Engineer: The target is a DUF1330 domain-containing protein from Sphingobium. Its site combines a helical surface with neighboring strand and loop residues, and the design facing it is an 88-residue minibinder.

Target: MSVYLIVELVYSDQSWREEYRRGVPSLVTAYGGRYLALATPPELMEGERKAPDTLAVFDFPTAEAVRTFLACPEYQPYAEARRAGAKTQIYMLEALPSPA

Starting binder: SSPEEEAEIERKVEFALRVRARYYREKNGGAFSPAEERAARARLRRNVERNMRELEEMMRRADEEEERRGGGGDDDDDRRRRRRRRRQ

Predicted structure:
């Protein structure tokens, strides 16, 4: 069952981004994931809340792969740098079952 | 691709393979066989190359959009706004 990971970022400091962009995609790939979409910023089509500075969408093969990626030791320094420089919301959605 | 690009791809593949091998061991209770490792490496190389190209393109477009909205035109617009404010 595939899952989507949705990441919203609001930056206070961007100095961490270049190193993050160099290192994290390989970790995502190692757990079977990939970037599906990236916008800085996303286009706000409706609503009064301000859009995040960046919106990213990932595809992963399973919820377990997402959880393992997010918990893995190699990711932690990247996650710490991200949290220090950005307010972050991360959501996971499971794909609806395909009709049999 | 350039020699620098090839070296970057190889570094990314080796890193991803180490992480995938650990994940495989944790899930399956054993290491890759040599044949499994070769297959995993080949798959990871294709995925790294594709993902790197797609992400670079996504980031290039995002950077160009940000520049178009804010960069060159803003300098001229900002100068014009300063002149207007002085008149007011």
């Amino acid at each position: 069952m595939s899952v989507y990971l949705i990441v919203e970022l609001v930056y206070s400091d961007q100095s961490w981004r270049e190193e993050y962009r160099r290192g994290v995609p390989s970790l995502v790939t190692a757990y079977g994931g990939r970037y599906l979409a990236l916008a800085t910023p996303p286009e706000l089509m409706e609503g009064e809340r301000k859009a995040p500075d960046t919106l990213a969408v990932f595809d992963f093969p399973t919820a377990e792969a997402v959880r393992t990626f997010l918990a893995c030791p190699e990711y932690q320094p990247y996650a710490e740098a991200r949290r220090a420089g950005a307010k972050t919301q991360i959501y996971m959605l499971e794909a609806l079952p395909s009709p049999a | 691709s350039s020699p620098e690009e090839e070296a970057e791809i190889e570094r990314k593949v080796e890193f991803a393979l180490r992480v995938r091998a650990r994940y495989y061991r944790e899930k399956n209770g054993g290491a890759f066989s040599p044949a499994e490792e070769r297959a995993a490496r080949a798959r990871l190389r294709r995925n790294v190359e594709r993902n790197m190209r797609e992400l670079e393109e996504m980031m290039r477009r995002a950077d160009e959009e940000e520049e178009r909205r804010g960069g060159g035109g803003d300098d001229d617009d900002d100068r014009r706004r300063r002149r207007r404010r002085r008149r007011q």

Analyst: The structures and binding changes here are all computed predictions, not measurements. Binder helix 1 lies against the target's Leu27, Ala30 and Tyr31, while helix 2 runs past its Thr29, Tyr35 and Leu38. Each design is built on and compared with the template, meaning the best design so far.

Engineer: Does arginine in place of Val19, in helix 1, improve or worsen binding?

Analyst: It worsens predicted binding greatly. Valine nestles among the target's Leu27, Ala30, Tyr31 and Glu74, and with arginine no reliable pose emerges. A long, charged side chain probably cannot fit this largely nonpolar spot.

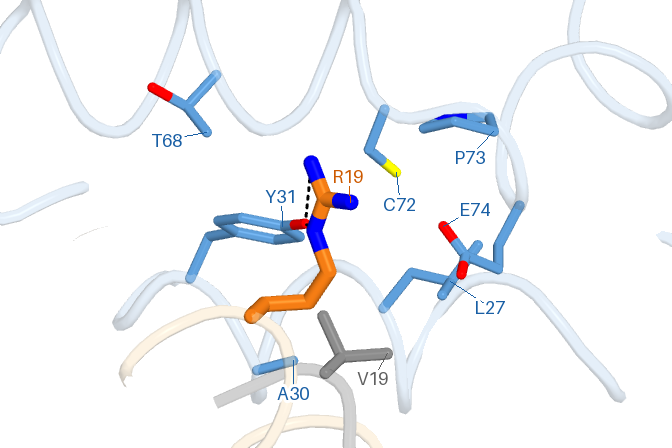
Arginine (orange) in place of Val19 (gray), with target Leu27, Ala30, Tyr31 and Glu74 in blue. Throughout, dashed lines are the polar contacts of just the one model drawn; a bond that most other predictions lack is treated as absent in the text.

Engineer: Up, down or flat: binding with tyrosine in place of Leu44, in helix 2?

Analyst: Far down, in the prediction. Leucine rests against the target's Thr29, whereas the tyrosine design cannot be placed with confidence. The ring may be too bulky there.

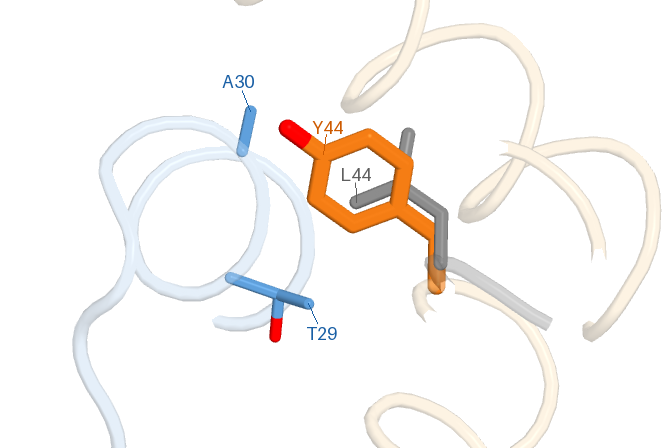
Tyrosine in place of Leu44, overlaid on the earlier pose beside target Thr29 and Ala30.

Engineer: Is binding gained or reduced with glutamate in place of Leu44 and lysine in place of Arg69, both in helix 2?

Analyst: Sharply reduced, the model says, and the pose is uncertain. Arg69 only grazes the target's Pro41, so losing leucine's nonpolar contact with target Thr29 seems the likelier cause, though the two effects aren't separated.

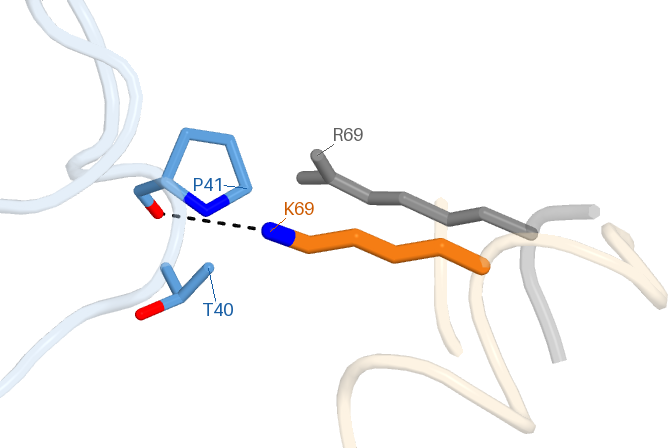
Lysine in place of Arg69, near target Thr40 and Pro41.

Engineer: Does tyrosine in place of Lys12, in helix 1, hurt or help?

Analyst: It hurts predicted binding. Lysine's hydrogen bond to the backbone of target Arg22 gives way to ring packing against target Ser26. New salt bridges from helix 2 to the target's Arg17 and Arg21 apparently don't compensate.

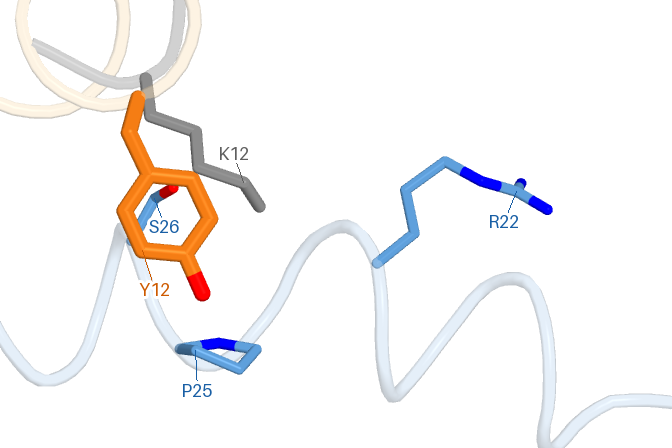
Tyrosine in place of Lys12, near target Arg22, Pro25 and Ser26.

Engineer: Say whether glycine in place of Leu55, in helix 2, raises binding.

Analyst: It doesn't; modelled binding falls. Leucine covers the target's Pro25 and Tyr35, and the glycine design has no dependable pose. Glycine offers no side chain for packing and may also loosen the helix.

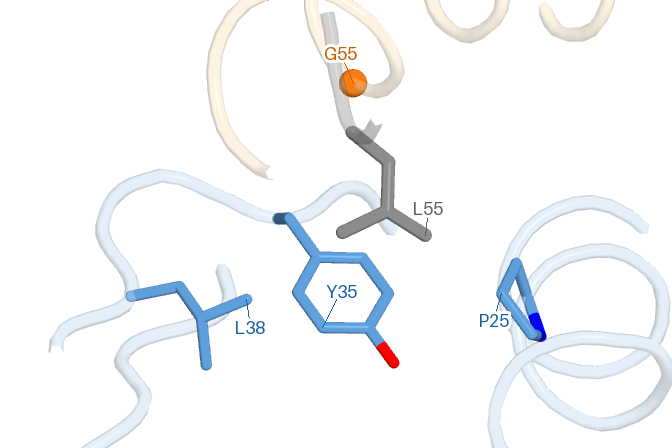
Glycine in place of Leu55, near target Pro25, Tyr35 and Leu38.

Engineer: Do tyrosine in place of Arg20 and leucine in place of Asn47, one in each helix, improve or worsen binding?

Analyst: Neither; the prediction looks neutral, so the template stays. Arginine's hydrogen bond to the backbone of target Ala30 disappears, and tyrosine only brushes that residue. Position 47 skims target Thr29 before and after. That bond seems dispensable, unless leucine offsets its loss.

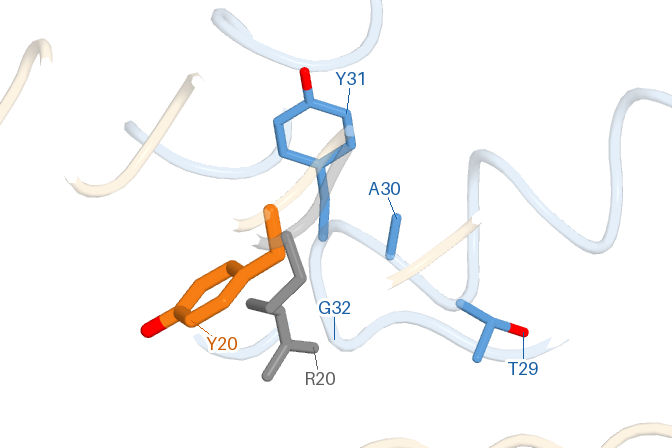
Tyrosine in place of Arg20, near target Ala30 and Tyr31.

Engineer: Is binding up, down or flat with glutamine in place of the binder's Arg22, in helix 1?

Analyst: Predicted binding is far down. Arginine hydrogen-bonds to the target's Tyr31 and forms a salt bridge with its Glu74. Glutamine, shorter and uncharged, presumably cannot do both jobs, and no convincing pose appears.

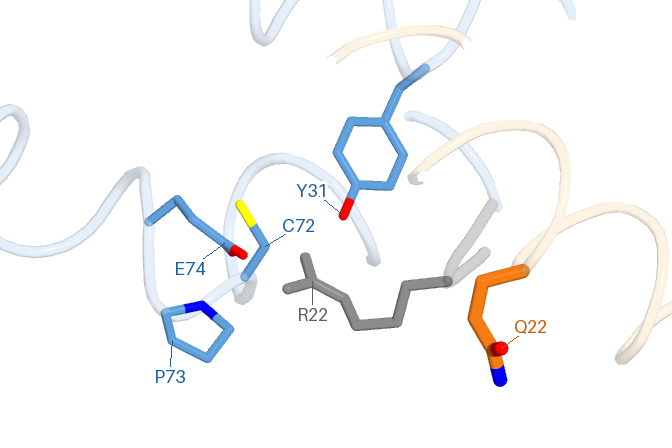
Glutamine in place of Arg22, near target Tyr31 and Glu74.

Engineer: Is binding gained or reduced with glutamate in place of Lys27, in helix 1?

Analyst: Reduced, as modelled. Lysine lies against the target's Glu64 and pairs with its charge. Glutamate keeps no lasting contact, probably because like charges repel. The binder's Arg20 and Arg22 also lose hydrogen bonds.

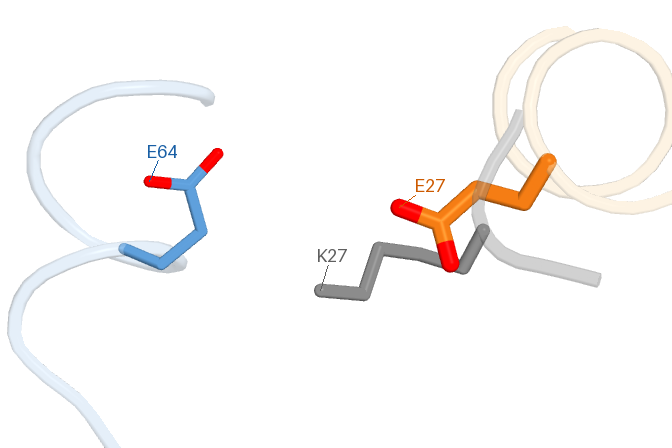
Glutamate in place of Lys27, near target Glu64.

Engineer: Say whether tyrosine in place of the binder's Arg22 hurts or helps.

Analyst: It hurts badly in the prediction, leaving the pose unresolved. Like glutamine, tyrosine lacks a positive charge for target Glu74, which suggests that neither bulk nor hydrogen-bonding ability is enough here.

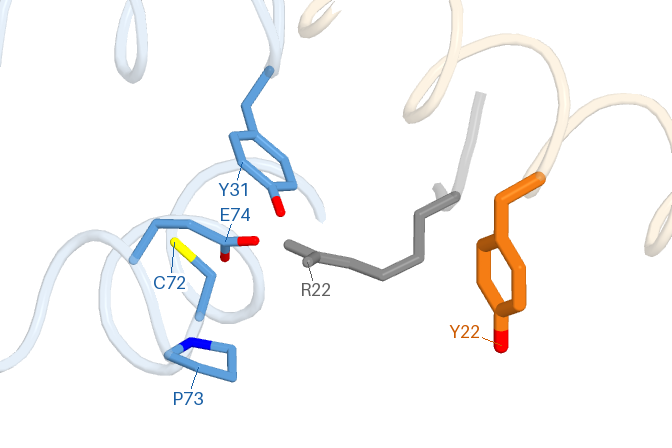
Tyrosine in place of Arg22, near target Tyr31, Pro73 and Glu74.

Engineer: Do histidine in place of Phe15, in helix 1, and glutamine in place of Arg50, in helix 2, raise binding?

Analyst: They don't; computed binding drops steeply, with no trustworthy pose. Phenylalanine presses against the target's Ser26, Leu27 and Glu74, while Arg50 sits near the like-charged target Arg34. Easing that repulsion ought to be harmless, so I suspect the more polar histidine, though neither substitution is isolated.

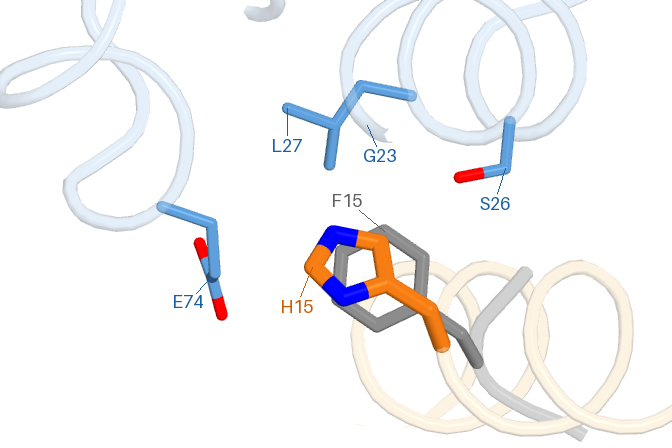
Histidine in place of Phe15, near target Ser26, Leu27 and Glu74.

Engineer: Can you tell me whether tyrosine in place of Leu55 improves or worsens binding?

Analyst: It improves predicted binding, and this becomes the template. Tyrosine meets the same target Pro25 and Tyr35, perhaps covering them more broadly. The pose shifts too: binder Arg20 now leans on target Ala30 and Tyr31, and binder Arg22 on target Pro73, while Lys12 and Arg20 lose their bonds to the target's backbone.

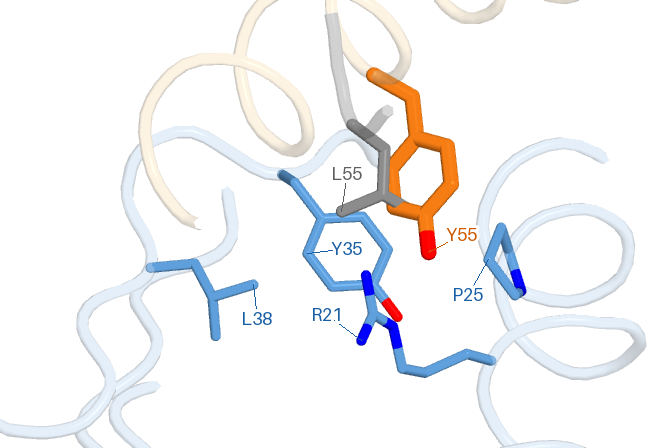
Tyrosine in place of Leu55, near target Pro25 and Tyr35.

Engineer: Up, down or flat: tryptophan in place of Tyr23, in helix 1, with leucine in place of Ala62, in helix 2?

Analyst: Up, by the model, and both carry forward. In the template, Tyr23 rests only on target Thr68. In a shifted pose, the larger tryptophan also reaches the target's Tyr31, Glu64 and Ala65. Leucine meets target Leu38, where alanine has no stable contact. Either added surface could explain the gain.

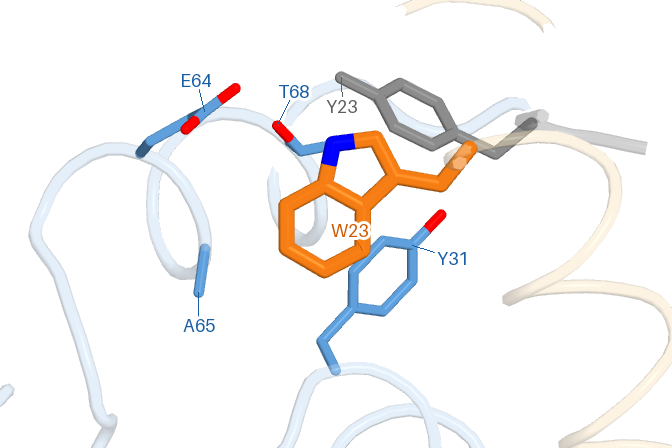
Tryptophan in place of Tyr23, near target Tyr31, Glu64, Ala65 and Thr68.

Engineer: Is binding gained or reduced with serine in place of Phe15?

Analyst: Greatly reduced, in the prediction. The ring covers the target's Ser26 and Leu27, whereas serine scarcely reaches Ser26, and the pose moves. This single substitution supports the idea that position 15 needs nonpolar bulk.

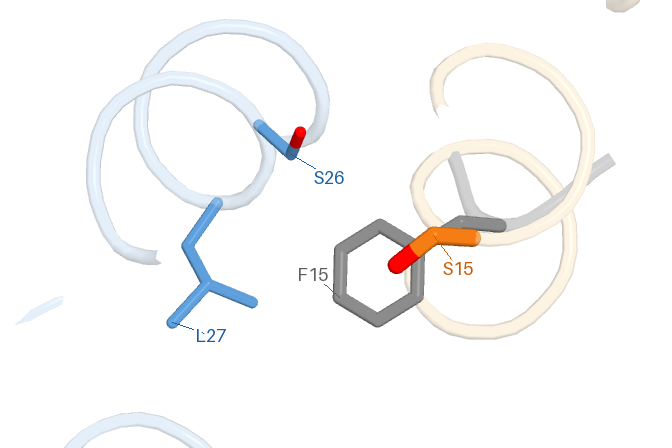
Serine in place of Phe15, near target Ser26 and Leu27.

Engineer: Does phenylalanine in place of Lys12 hurt or help?

Analyst: It hurts modelled binding severely. In this template, lysine hydrogen-bonds to target Ser26. Phenylalanine can only lean against it, and the pose shifts. As with tyrosine, a ring seems a poor trade for a flexible, charged donor.

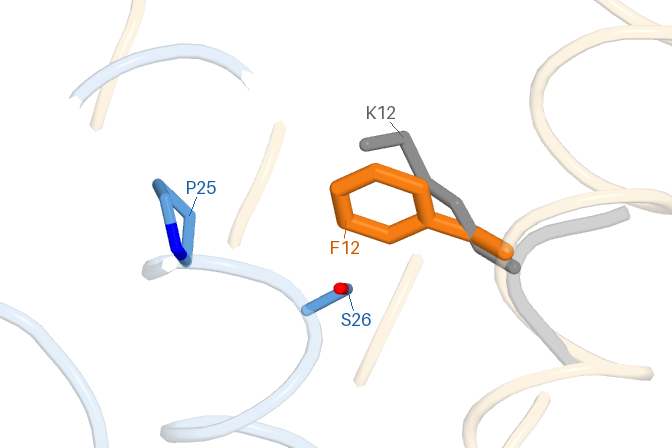
Phenylalanine in place of Lys12, near target Pro25 and Ser26.

Engineer: Say whether serine in place of Asn51, in helix 2, raises binding.

Analyst: It doesn't; it lowers expected binding. Asparagine hydrogen-bonds to the target's Thr29 and the backbone of its Gly33. Serine just grazes Thr29 in an altered pose, probably being too short to bridge them.

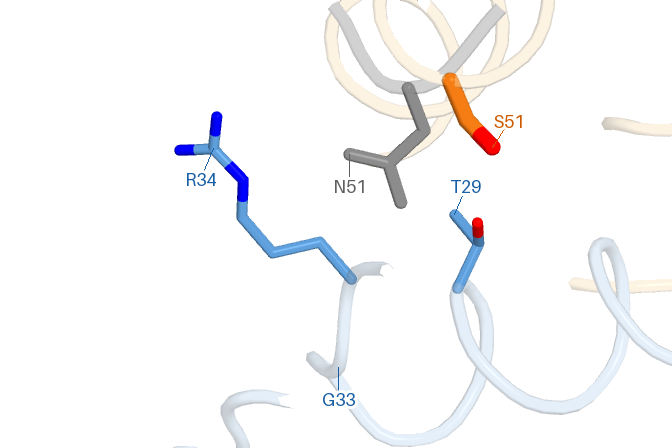
Serine in place of Asn51, near target Thr29 and Gly33.

Engineer: Does restoring leucine in place of Tyr55 improve or worsen binding?

Analyst: Neither; it is predicted to be about neutral, so tyrosine stays. Both contact the target's Pro25 and Tyr35. Tyrosine's earlier advantage doesn't show with Trp23 and Leu62 in the binder, so a substitution's value may depend on the rest of the design.

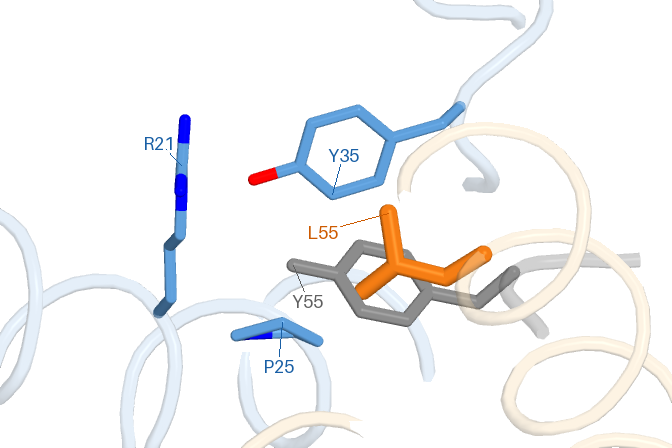
Leucine in place of Tyr55, near target Arg21, Pro25 and Tyr35.

Engineer: Up, down or flat: binding with isoleucine in place of Val19?

Analyst: Up, as computed, making this the template. Both side chains sit against the target's Ala30 and Tyr31, so the contacts don't explain the gain. The extra carbon may simply fill the space more snugly.

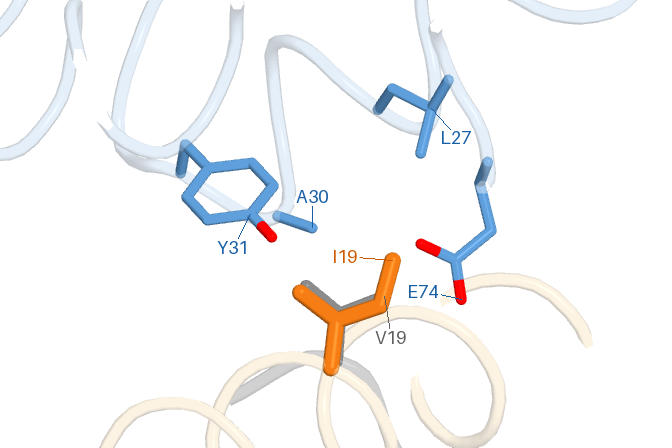
Isoleucine in place of Val19, near target Ala30 and Tyr31.

Engineer: Is binding gained or reduced with phenylalanine in place of both Lys12 and Tyr55?

Analyst: Reduced, the model predicts. Position 12 trades its hydrogen bond to target Ser26 for packing against that residue and Thr29, while position 55 keeps target Pro25 and Tyr35. Phe12 is the likelier cause, given its earlier result alone, but Phe55's share is unknown.

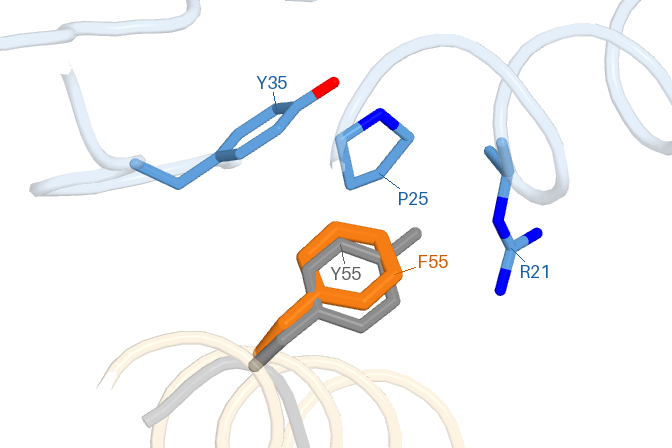
Phenylalanine in place of Tyr55, near target Arg21, Pro25 and Tyr35.

Engineer: Which design is best overall?

Analyst: The one carrying Ile19, Trp23, Tyr55 and Leu62. Its predicted binding is far better than the starting design's, and its interface is modelled with confidence.

Final binder: SSPEEEAEIERKVEFALRIRARWYREKNGGAFSPAEERAARARLRRNVERNMREYEEMMRRLDEEEERRGGGGDDDDDRRRRRRRRRQ

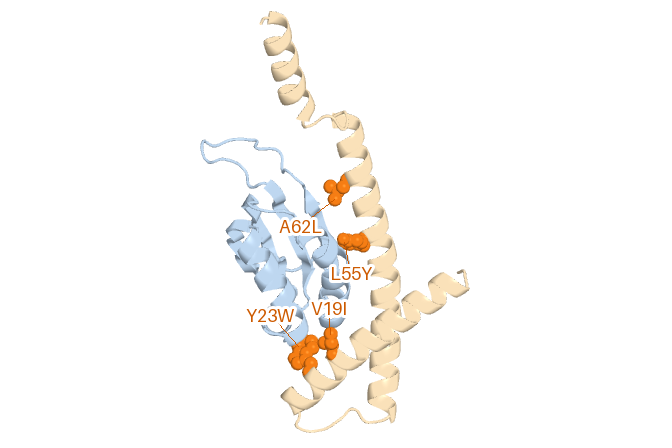
The final complex, with the target pale blue, the binder pale orange and side chains that differ from the start as orange spheres.

Engineer: What does this target want from a binder?

Analyst: On helix 1, the predictions favor a nonpolar core: phenylalanine at 15 against target Ser26 and Leu27, and isoleucine at 19 against target Ala30 and Tyr31. Around it they favor positive side chains: Lys12 for target Ser26, Arg22 for target Tyr31 and Glu74, and Lys27 for target Glu64.

On helix 2, they favor keeping Leu44, with Asn51 bridging target Thr29 and Gly33, and tyrosine or leucine at 55 over target Pro25 and Tyr35. The binder's Trp23 and Leu62 are favored as a pair, extending the packing of both helices.

They argue against arginine at 19, rings at 12, uncharged replacements at 22, negative charge at 27, tyrosine and possibly glutamate at 44, and very small side chains at 15, 51 or 55.